# Side-chain substitutions in a minibinder against a Brachyspira leucine-rich repeat protein

Target sequence: MTTIGDSAFGYCRKLTTITIPANVISIGDLVFSTCESLTSITFLSANPPSINGDNTFKGTILKTIYVPTGASAAYQSLKGKHGISADVVITEM

Starting minibinder, 87 residues: SRRKAIKEVKKVFEEEPKFSYLKEYFEKLEKGEEFDTFEIKGKLYTANGILYMLSISKENPKIKKKLIEMFGKELAEKLIKIVEEYQ

The predicted pose of the binder on its target:
């Protein structure tokens, strides 16, 4: 069980996609702040990690969240929160 | 310059026994490798993420507090000053 620390990937302007391993249970504030090329994120866990900040995805262009088969309902609460657009598409793998 | 900031931060960590393992990640950052991860106190970070925290800490007291928790006050303030000087 692992936590991604506050600002851990901050200002990674070349980051376009990222996969969050299933053992990540917590993601801090500003983790992907100013990742201005980040368009998609994949969560390998059926259970969403806690996201501990209002600005975790501030400055991203996130359009798609990929989740495991059967997990999309659990991830719906992320829409419009943490700097994620309410229009983000949650797609099962 | 950012490259000078990276070099000076790397040098500071090299001199600190608790954090000398971070030297290699800042070497990788000098070469443009932004995404390699390491742990500090059980949490995952990148060298680029540490630089980002340092660069925004003046405007973000919560982040400065986290840097002090991670590195101690003396080292955190030294690192912040370096990044501020070399922007």
């Amino acid at each position: 069980m692992t936590t991604i620390g506050d600002s851990a990937f901050g200002y990674c302007r070349k980051l376009t996609t990222i996969t969050i391993p299933a053992n990540v249970i917590s993601i801090g504030d500003l983790v992907f702040s100013t990742c201005e090329s980040l368009t998609s994120i994949t969560f390998l866990s059926a259970n969403p990690p806690s996201i501990n900040g209002d600005n975790t995805f501030k400055g991203t262009i996130l359009k798609t969240i990929y989740v495991p088969t059967g997990a999309s309902a659990a991830y719906q609460s992320l829409k419009g929160k943490h700097g994620i657009s309410a229009d983000v598409v949650i797609t099962e793998m | 310059s950012r490259r000078k900031a990276i070099k000076e931060v790397k040098k500071v960590f090299e001199e600190e026994p608790k954090f000398s393992y971070l030297k290699e990640y800042f070497e990788k950052l000098e070469k443009g490798e932004e995404f390699d991860t390491f742990e500090i106190k059980g949490k995952l970070y990148t060298a680029n993420g540490i630089l980002y925290m340092l660069s925004i800490s003046k405007e973000n007291p919560k982040i400065k507090k986290k840097l002090i928790e991670m590195f101690g006050k003396e080292l955190a303030e030294k690192l912040i000053k370096i990044v501020e000087e070399y922007q």

The site on this Brachyspira leucine-rich repeat protein consisted of loop residues: Thr2 through Leu15, plus Leu30, Ser33 and Thr34. Binder Leu44 and Thr46 paired backbone to backbone with target Thr3, Gly5 and Ala8. A binder loop lay against target Phe9, Cys12, Lys14 and Leu15, while a helix carrying Tyr52 covered target Ser7, Gly10, Tyr11 and Ser33.

All structures and effects on binding here were computed, not measured. Each round altered the baseline, meaning the best binder so far.

## Round 1: Asp36Val and Lys43Met

Binder Asp36, in a loop, had no steady target contact, while Lys43, on a strand, rested against target Thr3 and Gly5. Predicted binding was stronger, and both substitutions were kept.

Met43 touched the same residues, Val36 made no lasting contact, and binder Lys66 lost its salt bridge to target Asp6. These contacts did not explain the gain.

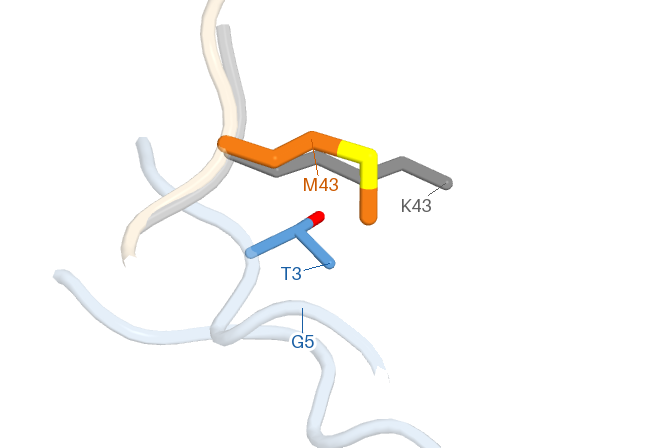
Lys43Met beside target Thr3 and Gly5, with the old side chain gray, the new one orange and target residues blue. Each close-up shows one of several predicted models, with close polar atoms joined by dashes; a bond that most other predictions lack is treated as absent in the text.

## Round 2: Phe35Ile

The binder's loop residue Phe35 lay against target Cys12, Lys14 and Leu15. Isoleucine came out ahead in the prediction and joined the baseline.

Ile35 touched target Phe9 and Leu15, and binder Glu34 gained a hydrogen bond to the backbone of target Lys14. The smaller, branched side chain probably suited that hydrophobic pair and left its neighbor room to approach.

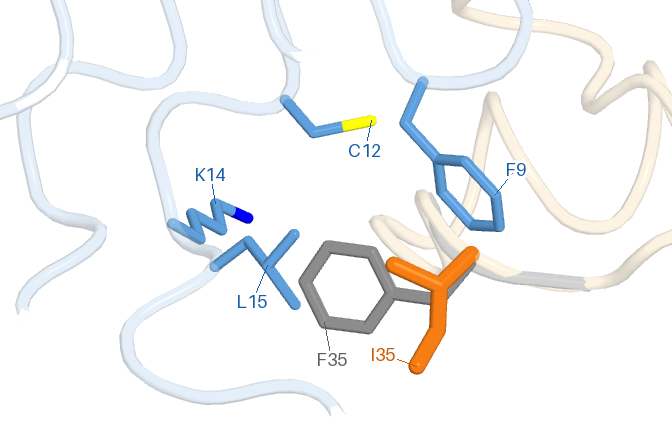
Phe35Ile with target Phe9, Cys12, Lys14 and Leu15.

## Round 3: Asn48Arg and Met53Leu

On the binder's third helix, Asn48 hydrogen-bonded to the backbone of target Gly10 and Tyr11 and touched Cys12, while Met53 met target Ser7. The pair weakened predicted binding and was dropped.

Arg48 lay against target Tyr11 and Cys12 without those hydrogen bonds, and Leu53 reached Asp6 and Ser7. Elsewhere, the binder regained the Lys66 salt bridge but lost packing from Tyr52 to target Ser7 and from Ile63 to target Leu30. Either substitution may have shifted how the helix sat.

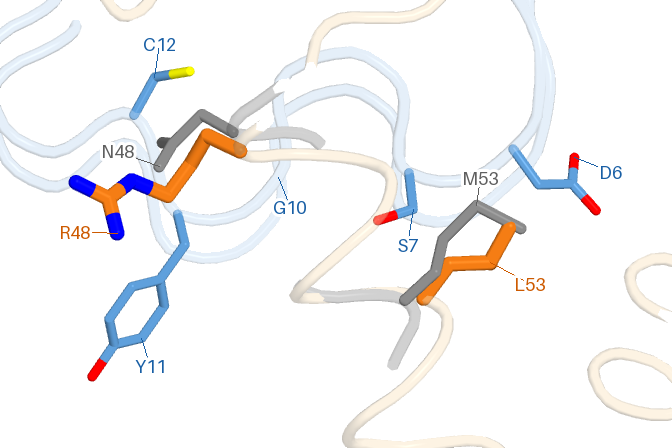
Asn48Arg and Met53Leu with target Asp6, Ser7, Gly10, Tyr11 and Cys12.

## Round 4: Arg2Ile and Thr37Ser

Binder Arg2, on the first helix, only grazed target Tyr11, and loop residue Thr37 leaned on target Phe9. This variant fell far behind in the prediction and was discarded.

Neither new residue held a steady contact, and binder Ile35 also lost target Phe9. Uncovering that ring plausibly outweighed new contacts from binder Asn48 and Ser55 to target Tyr11, though the two substitutions were not separated.

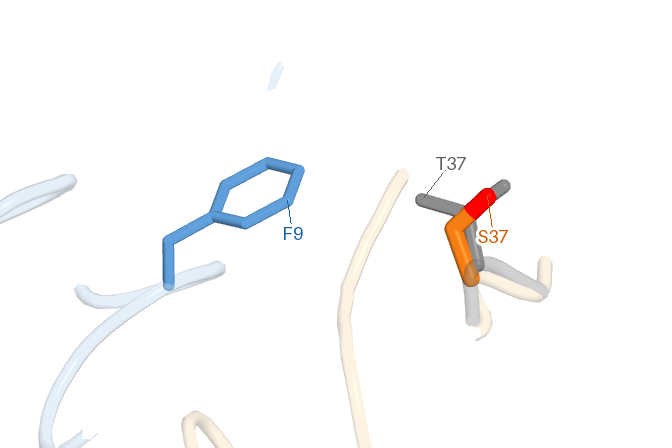
Thr37Ser beside target Phe9.

## Round 5: Asn48Gln

Binder Asn48 still touched target Cys12 and hydrogen-bonded to the backbone of Gly10 and Tyr11. Glutamine strengthened predicted binding and was carried forward.

Longer by one methylene, Gln48 gave up those bonds and packed against target Tyr11 and Cys12, while binder Lys66 regained its salt bridge. Arginine had made similar contacts in round 3, so its charge or bulk, or the accompanying Leu53, may explain that earlier loss.

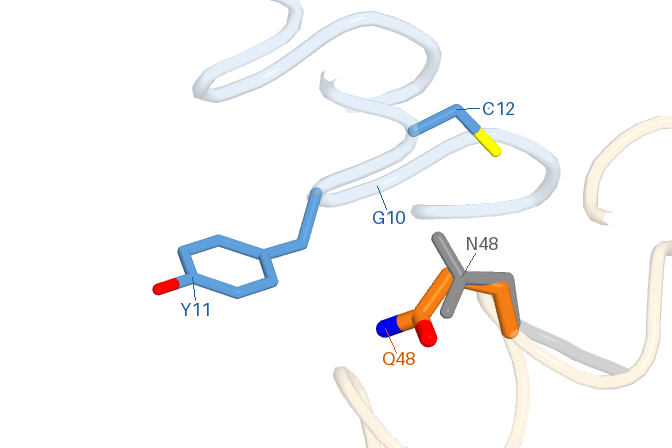
Asn48Gln with target Gly10, Tyr11 and Cys12.

## Round 6: Tyr45Phe

Tyr45, on the binder's strand, covered target Gly5 and Ala8. The prediction hardly moved, so tyrosine stayed.

Phe45 preserved both contacts, suggesting that the ring did the work and the hydroxyl added little.

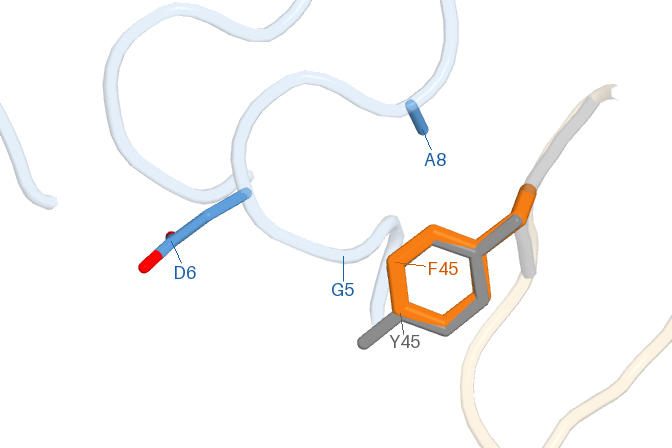
Tyr45Phe with target Gly5, Asp6 and Ala8.

## Round 7: Ile35Phe and Thr46Trp

Binder Ile35 touched target Phe9 and Leu15. Thr46, in the loop after the strand, also touched Phe9 and used both backbone and side chain to hydrogen-bond to the backbone of target Ala8. Predicted binding was far weaker, and the baseline stood.

The variant could not be placed reliably on the target. Since Phe35 had been accommodated in the starting design, the bulky tryptophan was the likelier cause.

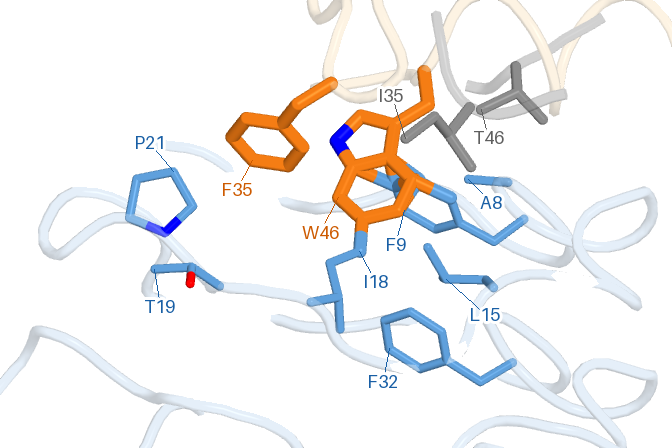
Thr46Trp and Ile35Phe with target residues including Ala8, Phe9 and Leu15.

## Round 8: Glu34Ser and Tyr45His

Binder loop residue Glu34 lay against target Cys12 and Lys14 and hydrogen-bonded to the backbone of Arg13 and Lys14. Tyr45 covered target Gly5 and Ala8. The pair came out far behind in the prediction and was not kept.

Ser34 merely brushed target Cys12, His45 lost Ala8, and the binder's Lys66 salt bridge disappeared. Serine was probably too short to reach the backbone, and histidine's smaller, more polar ring may have added to the loss.

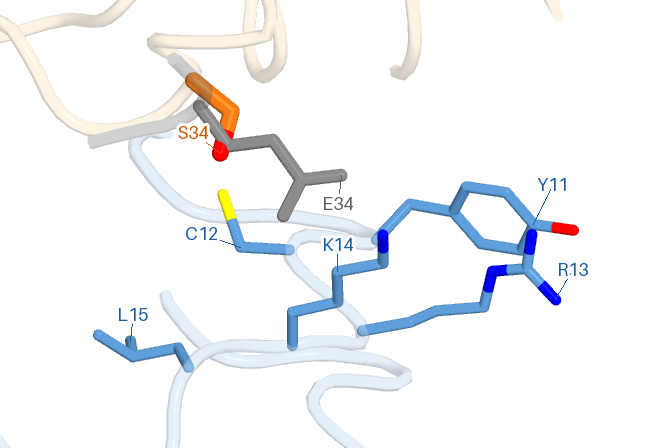
Glu34Ser with target Tyr11 through Leu15.

## Round 9: Tyr86Phe

Tyr86, on the binder's last helix, made no stable contact with the target. Predicted binding stayed about level, and the baseline was retained.

Phe86 made none either, so the missing hydroxyl was presumably too remote to matter.

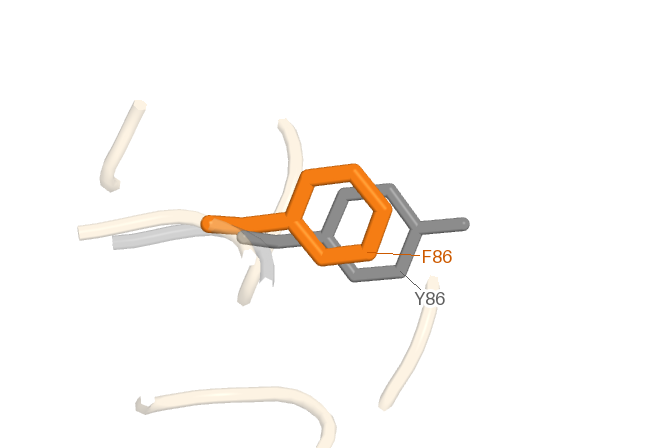
Tyr86Phe, with no target residue near enough to draw.

## Round 10: Gly32Asn and Thr46Leu

Binder loop residue Gly32 skimmed target Lys14, while Thr46 held target Ala8 and Phe9. Much weaker predicted binding ruled the pair out.

No dependable bound arrangement emerged. Leucine cannot supply threonine's side-chain hydrogen bond, and replacing glycine can strain a loop, so either could have contributed.

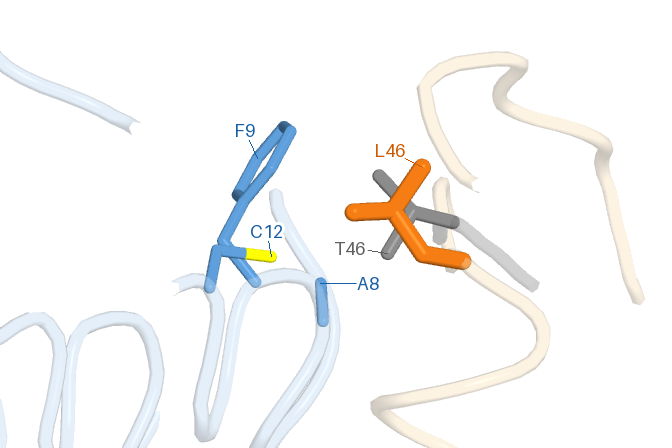
Thr46Leu with target Ala8, Phe9 and Cys12.

## Round 11: Glu34Tyr

Binder Glu34 engaged target Cys12, Arg13 and Lys14. Tyrosine came out behind in the prediction, so glutamate remained.

Tyr34 kept only the packing against target Lys14. This single substitution suggested that the carboxylate mattered, as it can accept backbone hydrogen bonds and complement a positively charged stretch.

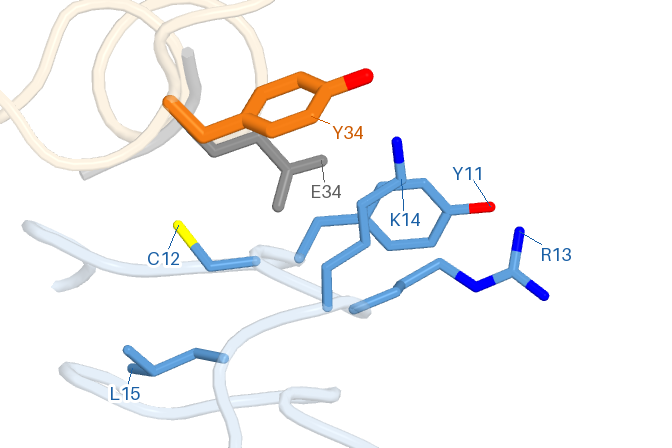
Glu34Tyr with target Tyr11 through Leu15.

## Round 12: Thr46Tyr

Binder Thr46 sat against target Phe9 and hydrogen-bonded to Ala8. With tyrosine there, predicted binding was far weaker, and the substitution was rejected.

The binder's placement became uncertain, this time with no second substitution involved. A position so close to the target backbone probably had no room for a large side chain, consistent with the tryptophan and leucine variants.

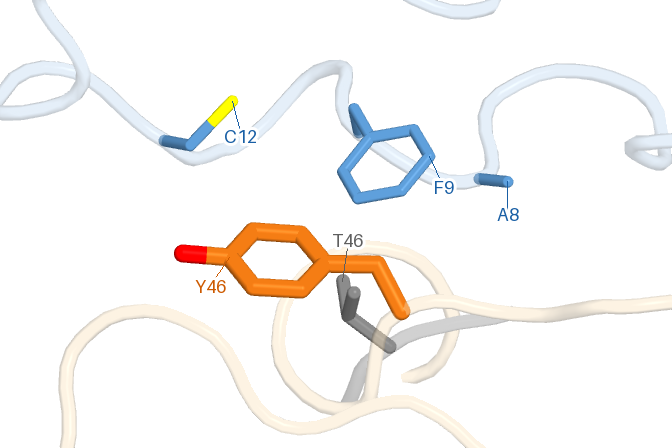
Thr46Tyr with target Ala8, Phe9 and Cys12.

## Round 13: Gly49Leu and Tyr52His

On the binder's third helix, Gly49 lightly touched target Ser7, Ala8 and Gly10. Tyr52 covered target Ser7, Gly10 and Tyr11 and hydrogen-bonded to Ser33. The prediction put this variant far behind, leaving the baseline in place.

There was no trustworthy complex to inspect. Leucine may have wedged the helix away, histidine may have covered too little surface, or both.

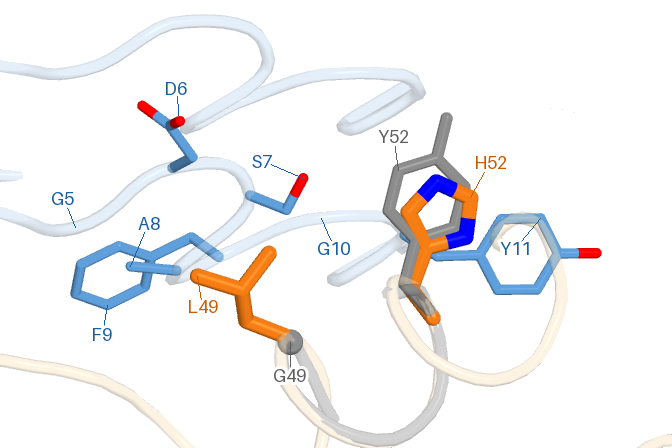
Tyr52His and Gly49Leu, laid onto the earlier design's pose, with target Gly5 through Tyr11.

## Round 14: Glu34Asp and Thr46Ser

Binder Glu34 hydrogen-bonded to the target backbone at Arg13 and Lys14, as Thr46 did at Ala8. Trimming a carbon from each made predicted binding much weaker, and neither change was kept.

Ser46 retained threonine's contacts, whereas Asp34 only grazed target Lys14, and the binder's Lys66 salt bridge was lost. That pointed to reach, beyond charge alone, at position 34, although threonine's methyl group may also have mattered.

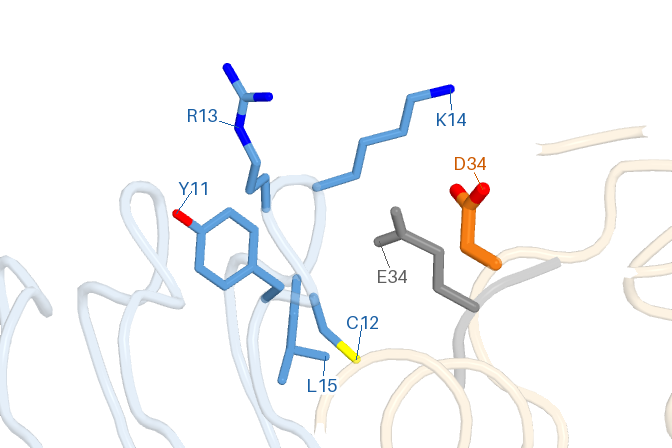
Glu34Asp with target Tyr11 through Leu15.

## Round 15: Met43Lys

Binder Met43 rested on target Thr3 and Gly5. Restoring lysine left predicted binding essentially unchanged, and methionine stayed.

Lys43 made the same contacts. This hinted that Asp36Val supplied the gain in round 1, though it was never tried alone.

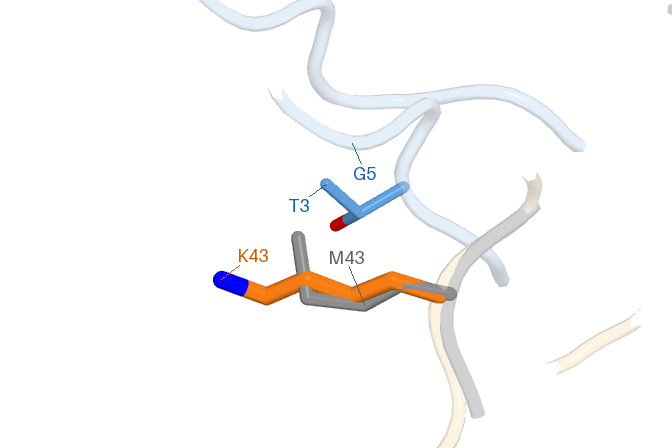
Met43Lys with target Thr3 and Gly5.

## Round 16: Met53Arg

Binder Met53 touched target Ser7 from the third helix. Arginine finished about even in the prediction and was not adopted.

Arg53 kept that contact and added a salt bridge to target Asp6, while binder Ile63 lost target Leu30. The lost packing, or the cost of desolvating the charges, may have offset the new bridge.

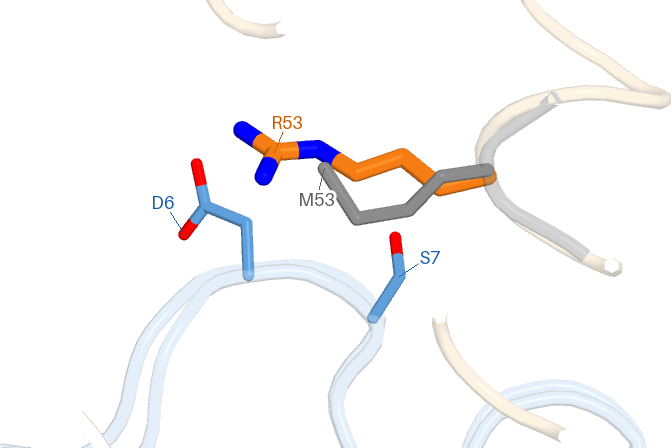
Met53Arg with target Asp6 and Ser7.

## Round 17: Met43Ser

Binder Met43 again started out against target Thr3 and Gly5. Serine made no clear difference to predicted binding, so the baseline held.

Ser43 touched only Thr3, and the binder's Lys66 salt bridge was lost. Apparently neither that bridge nor a long side chain here was essential.

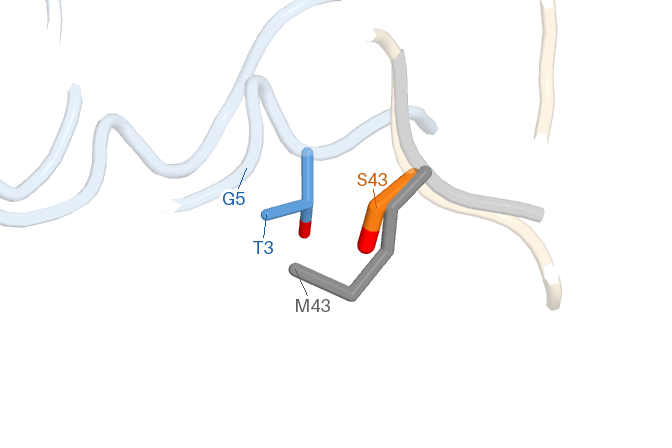
Met43Ser with target Thr3 and Gly5.

## The best design and what the predictions favor

The best design carried Phe35Ile, Asp36Val, Lys43Met and Asn48Gln. Its interface was confidently modelled, and its predicted binding was far stronger than the starting design's.

Final sequence: SRRKAIKEVKKVFEEEPKFSYLKEYFEKLEKGEEIVTFEIKGMLYTAQGILYMLSISKENPKIKKKLIEMFGKELAEKLIKIVEEYQ

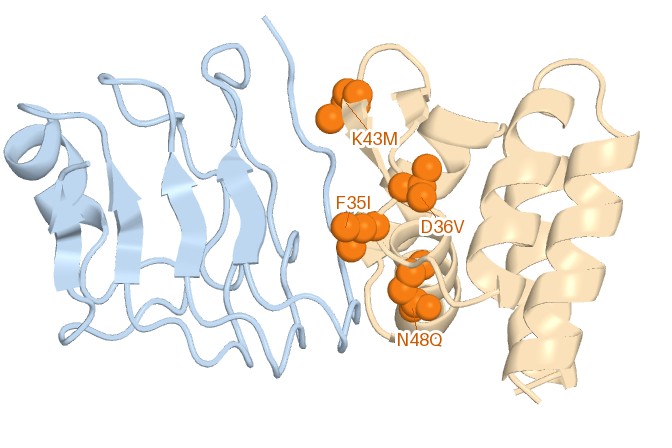
The final complex, with the target pale blue, the binder pale orange and side chains that differ from the start as orange spheres.

The predictions favored a binder that paired with the target's backbone through Leu44 and Thr46, with the small threonine retained at 46. They also favored glutamate at 34 to reach the backbone of target Arg13 and Lys14, isoleucine at 35 against Phe9 and Leu15, and glutamine at 48 against Tyr11 and Cys12. Tyrosine or phenylalanine served at 45. Binder Val36, Thr37, Gly49 and Tyr52 looked worth keeping, though that evidence came from paired substitutions.

Binder positions 43 and 86 tolerated the replacements tried, and salt bridges to target Asp6 brought no consistent predicted benefit. The clearest things to avoid were large side chains at 46 and shorter or aromatic replacements at 34, followed, less certainly, by crowding position 49 or uncovering target Phe9.